# Side-chain changes in a minibinder against a DUF4376 protein

A tryptophan, set in a helix beside a methionine and a histidine, marks the binding site on the DUF4376 domain-containing protein of *Laribacter hongkongensis*. All structures and outcomes here are computed predictions, not laboratory measurements.

Target sequence: MSGNVFRVILDTRDGRLSRVISETPYLETIECPANVFESPHDYRFVNGQFIYIANDPENIRQIKADLLAMLPHWENSERAAGIKHAGQRWLTTPLALQDIRDVLLAGAVPNEQWATADCQIVPMTLPELQSLWQAITARGAQIYQRRLQMEQQIADMSREQLEAFVPGWPEGSM

Starting 69-residue minibinder: MDIHELIMEVKAENPGLDADDPEAVERILMEKFIERLREEKGPEVSYLTRKDEILFKFALKQLRERLRQ

The binder's third helix lays I54, L55 and F58 along the target helix bearing M70, H73 and W74. The preceding binder loop pairs its backbone with target I21 and S22. Each design is made from the current lead, the best so far, which is initially this starting sequence.

## 1. R50Y and E53P

With R50Y and E53P on the binder, predicted affinity falls far below that of the current lead. Both original residues, early in helix 3, hydrogen-bond to target H41, and R50 also bonds to target N59 and rests against I63. The variant cannot be placed reliably, so its contacts are unknown. Lost hydrogen bonds or a proline-distorted helix could be responsible.

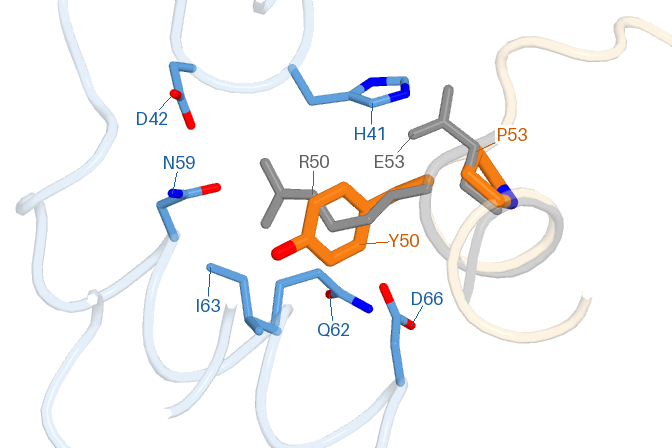
R50Y and E53P overlaid on the earlier pose, with old side chains in gray, new ones in orange and target residues, including H41, N59 and I63, in blue. Only one of the repeated predictions is pictured each time, with dashes for its possible hydrogen bonds; the text follows the consensus of the predictions, so the two can differ.

## 2. K57R

The K57R variant, modelled with the target, is seemingly no different as a binder. The helix 3 lysine only grazes target E163 and V166, and arginine grazes V166 alone. The change keeps the charge, adds no firm contact and is not retained.

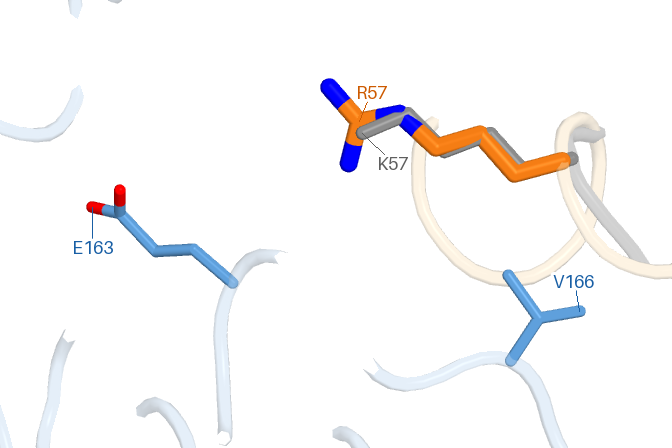
K57R beside target E163 and V166.

## 3. Q62M

If Q62M were made, binding would probably be about the same. Glutamine in helix 3 hydrogen-bonds to target E78, whereas methionine merely brushes S77 and E78. That bond appears dispensable, and the current lead stands.

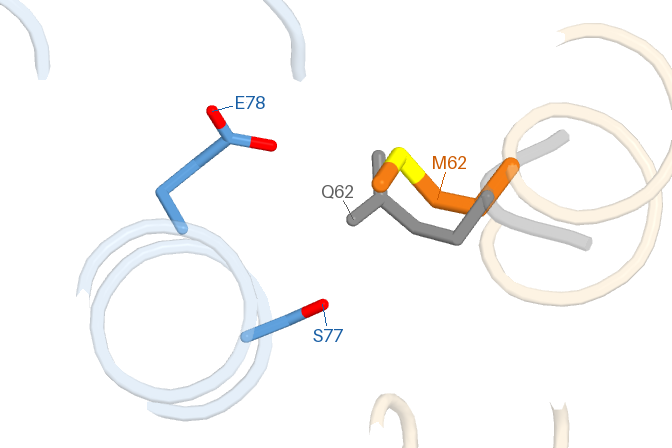
Q62M beside target S77 and E78.

## 4. L55S

When L55S is modelled, the complex is essentially unaffected. Leucine in helix 3 lies against target M70 and H73, while serine scarcely reaches M70. Binder I54 also loses its packing with target M70, and binder F58 with target S77. The contacts do not explain why these losses are tolerated. Leucine stays.

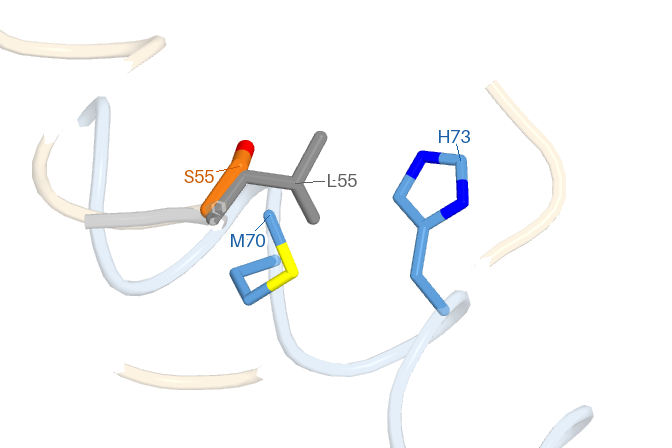
L55S beside target M70 and H73.

## 5. H4I and R38N

For the H4I and R38N variant, the interface is predicted to bind worse. In helix 1, position 4 moves from target A80 to S77. In helix 2, the shorter asparagine loses arginine's hydrogen bond to target S22, although the backbone of binder V45 gains one there. Either change could be the cause, and neither is kept.

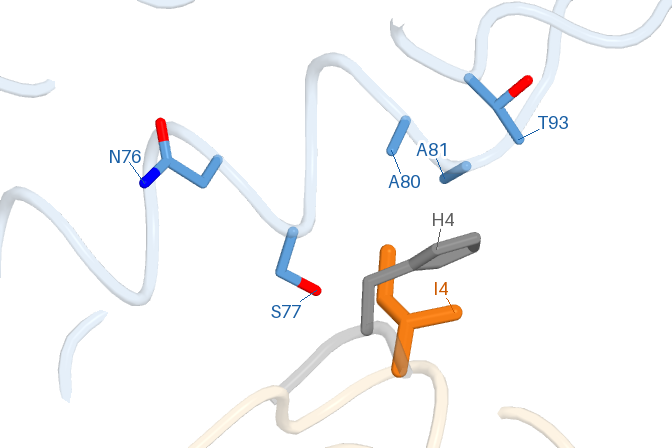
H4I near target S77, A80 and A81.

## 6. I54L, K57R and E65R

With I54L, K57R and E65R, the predicted grip on the target tightens, and this design becomes the current lead. All three lie in helix 3. Leucine covers target D66, L67 and M70 as isoleucine does. R57 now hydrogen-bonds to the backbone of target E163, and binder K61 to that of target V166.

At position 65, a glutamate with no lasting contact gives way to an arginine that forms a salt bridge with target E78. A positive charge plausibly suits this acidic neighbour. K57R alone is neutral in design 2, so the gain presumably needs at least one of the other changes.

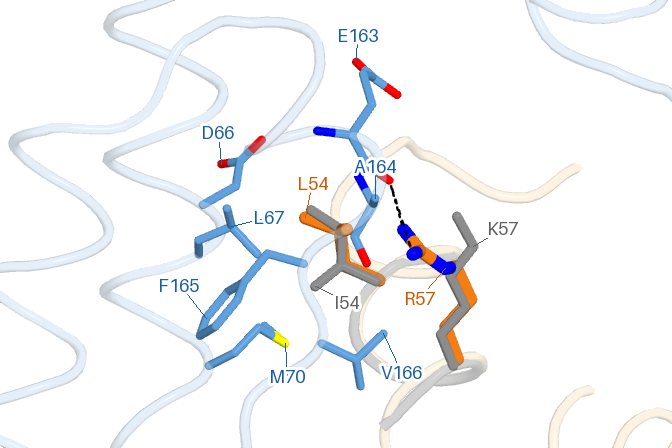
I54L and K57R with target D66, L67, M70, E163 and V166.

## 7. E44Q and F58M

With E44Q and F58M on the binder, predicted affinity rises greatly, and both changes carry forward. Loop position 44 has no stable target contact in either form. In helix 3, phenylalanine lies against target H73, W74 and S77, whereas methionine meets M70, H73, W74 and P167. Binder I3 and H4 gain contact with target S77, while binder R65 loses its salt bridge.

A flexible, nonpolar chain may fit around target W74 better than a rigid ring, though the effect of E44Q cannot be separated out.

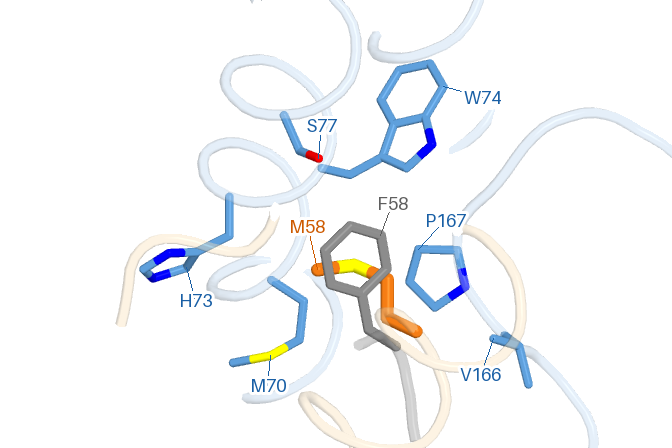
F58M among target M70, H73, W74, S77 and P167.

## 8. R57K

Modelled in the complex, the R57K variant seems to bind about as well as the current lead. Lysine keeps the packing against target V166 but loses the hydrogen bond to the E163 backbone, suggesting that this bond adds little. Arginine remains in place.

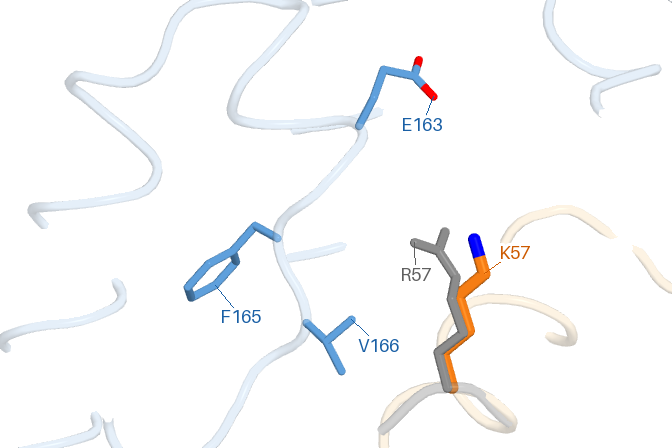
R57K beside target E163, F165 and V166.

## 9. M1K and L55M

Making M1K and L55M would probably leave binding much as it is. The binder's first residue only skims target H73 either way, and methionine at 55 covers target M70 and H73 as leucine does. Binder I3 gains contact with target H73 without evident benefit. Position 55 again looks tolerant, and neither change is adopted.

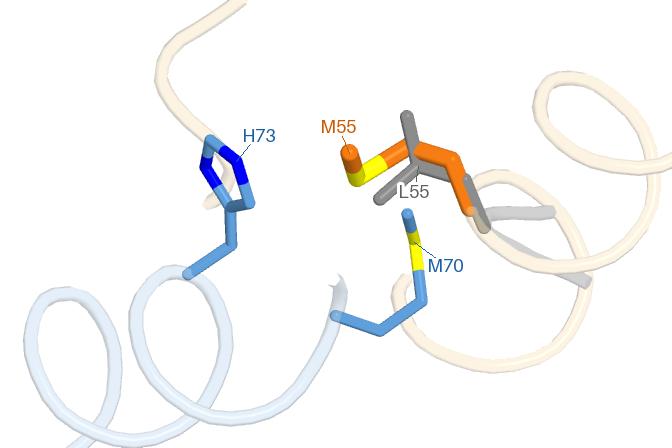
L55M beside target M70 and H73.

## 10. M58L

When M58L is modelled, the complex is stabilized, giving a new current lead. Leucine keeps methionine's contacts with target H73, W74 and P167 but gives up M70. Binder M1 and I3 engage target H73, and binder Q62 bonds to target E78. Meanwhile, binder H4 releases target S77, and binder K61 loses a bond to the backbone of target W169.

This single change isolates position 58. Leucine is compact and less flexible than methionine, so it may settle into this nonpolar patch at a lower cost.

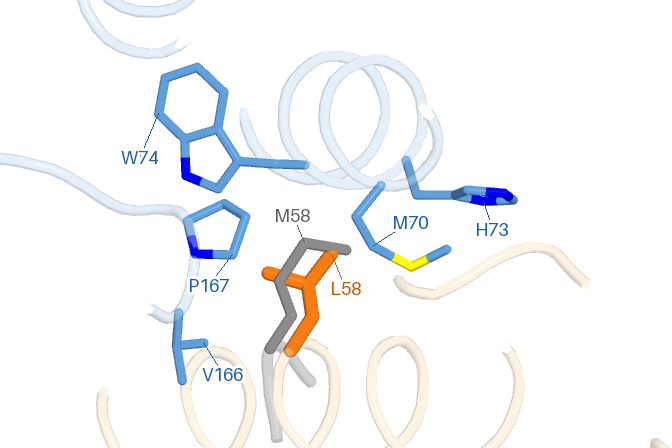
M58L among target M70, H73, W74 and P167.

## 11. Q62S

For the Q62S variant, the interface is expected to bind no differently. Glutamine hydrogen-bonds to target S77 and E78, while the shorter serine makes no lasting contact. As in design 3, such bonds seem to contribute little, perhaps because water can replace them. Glutamine stays.

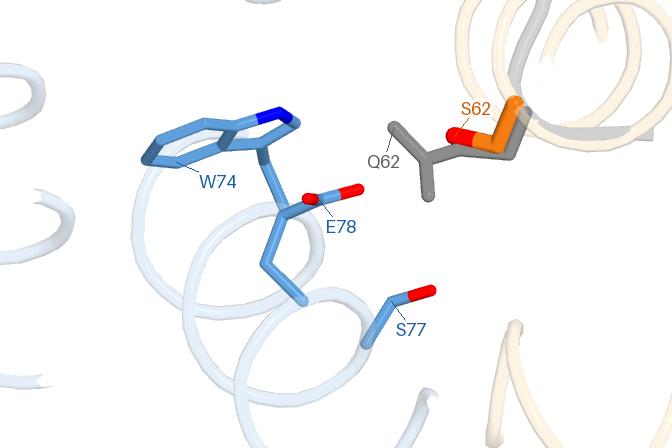
Q62S near target W74, S77 and E78.

## 12. Y47L, E53S and L58Q

With Y47L, E53S and L58Q, the predicted grip loosens sharply, and the current lead stands. In the binder loop, leucine keeps tyrosine's contacts with target I9 and S18 but misses L27. Serine at 53 loses the hydrogen bond to target H41. Glutamine at 58 still meets target W74 and P167 and bonds to the M70 backbone, but leaves H73. The backbone bonds from binder M1 to target H73 and binder S46 to target S22 also disappear.

Burying a polar amide beside the tryptophan may be costly, but any of the three changes could contribute.

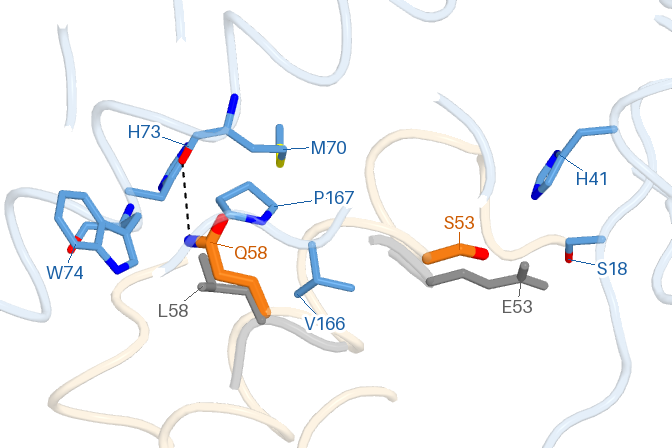
L58Q and E53S with target H41, M70, H73, W74 and P167.

## 13. K51D, R57K and L58F

With K51D, R57K and L58F on the binder, computed affinity drops steeply, and none is kept. Lysine at 51, in helix 3, lies against target D66, so aspartate brings like charges together. K57 only brushes target E163 and V166, although that change alone is neutral in design 8.

Phenylalanine at 58 adds contact with target M70, S77 and V166, yet binder I3 leaves target H73 and S77, and binder S46 unpairs from target S22. Charge repulsion and crowding by the ring are both plausible causes.

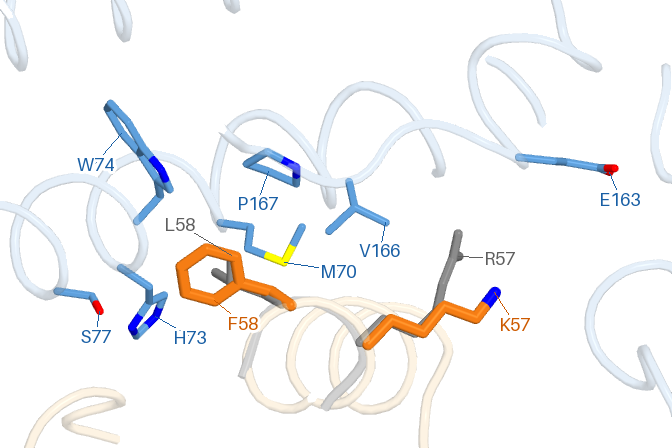
L58F and R57K with target M70, H73, W74, E163 and V166.

## 14. K51D

The K51D variant, modelled with the target, is seemingly a far weaker binder and is set aside. The binder adopts a different pose, with position 51 against target H73 instead of D66. Repulsion between the aspartates is the likely reason. This change alone could account for design 13, leaving the share of L58F there unresolved.

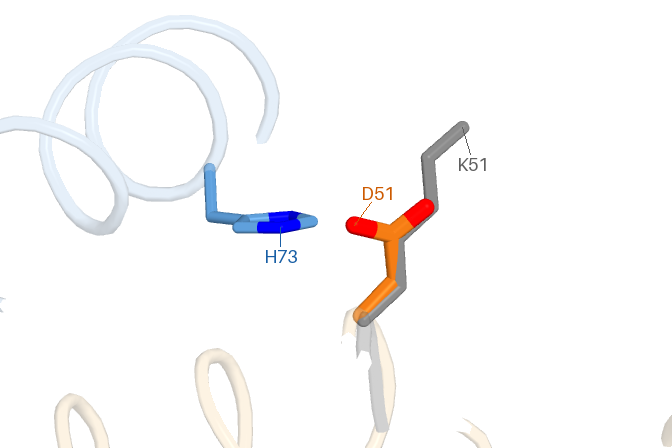
K51D beside target H73, with the old binder overlaid on the new pose.

## 15. I3N and R57V

If I3N and R57V were made, binding would probably be compromised. Isoleucine in helix 1 sits against target H73 and S77, whereas asparagine hardly reaches S77, and binder M1 loses its backbone bond to target H73. Valine at 57 keeps contact with target V166 but cannot bond to E163. Because lysine loses that bond harmlessly, suspicion falls on I3N or on valine's weak helix-forming tendency. Neither change is retained.

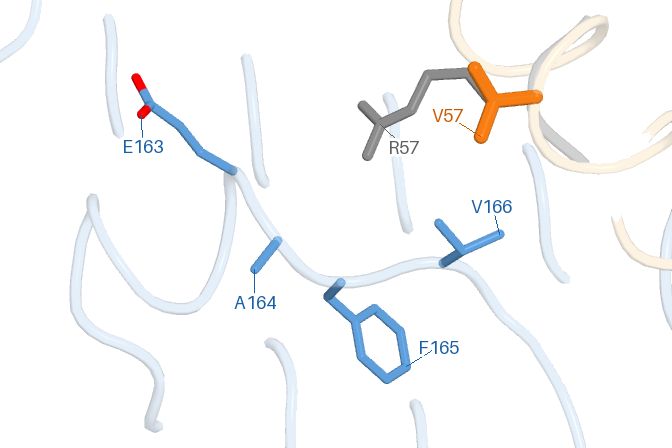
R57V beside target E163, A164, F165 and V166.

## 16. T49V, E53Q and K61I

When T49V, E53Q and K61I are modelled, the complex is strongly destabilized, and the current lead stands. Target H41 loses both a light touch from binder loop position 49 and its hydrogen bond from position 53. Isoleucine at 61 still rests on target V166, but its side chain cannot bond to that backbone. Binder Q62 also loses its bond to target S77. The missing polar contacts probably matter, though no single change is isolated.

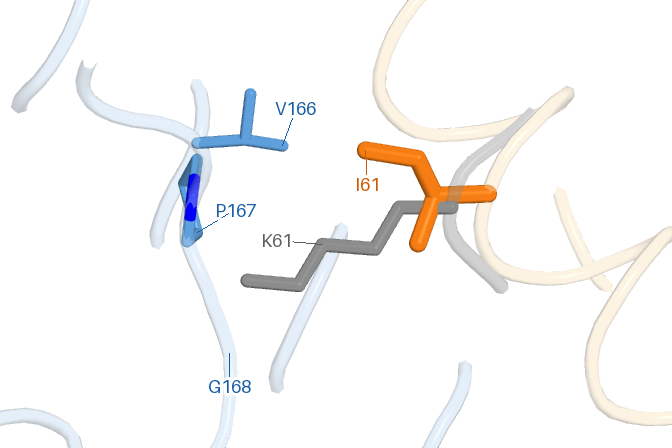
K61I beside target V166, P167 and G168.

## What the predictions favor

Design 10 is the best overall and is predicted to bind far better than the start. It carries E44Q, I54L, K57R, F58L and E65R, and its final model again shows binder R65 in a salt bridge with target E78.

Final sequence: MDIHELIMEVKAENPGLDADDPEAVERILMEKFIERLREEKGPQVSYLTRKDELLFRLALKQLRRRLRQ

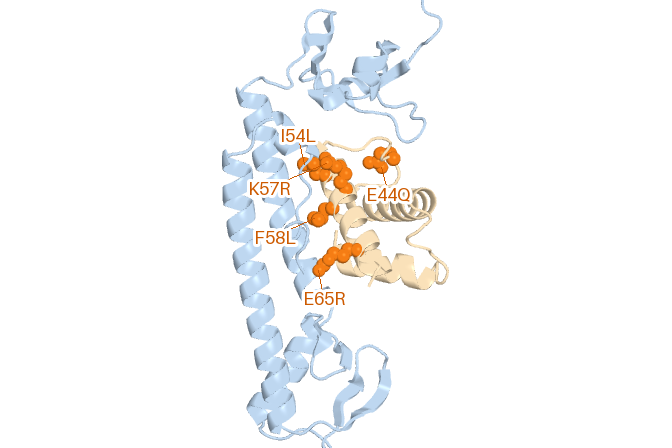
The final complex, with the target pale blue, the binder pale orange and the side chains that differ from the start as orange spheres.

The clearest preferences lie in binder helix 3. At 58, the predictions favor a medium-sized aliphatic side chain, with leucine the best tried, against target H73, W74 and P167. At 51, they favor lysine over aspartate beside target D66.

Evidence from combined changes supports leucine at 54, arginine at 65 opposite target E78, and isoleucine at 3 against target H73 and S77. It also supports keeping binder R50 and E53 for hydrogen bonds to target H41, binder K61 for the target V166 backbone, and binder R38 for target S22. In the loop, the best design retains aromatic Y47 and the backbone pairing of S46. Binder positions 55 and 62 tolerate the substitutions tried, and 57 accepts lysine or arginine.

The predictions chiefly disfavor a negative charge at 51. Less certainly, they also disfavor a polar residue or bulky ring at 58, proline within helix 3, and changes that strip hydrogen bonds from target H41.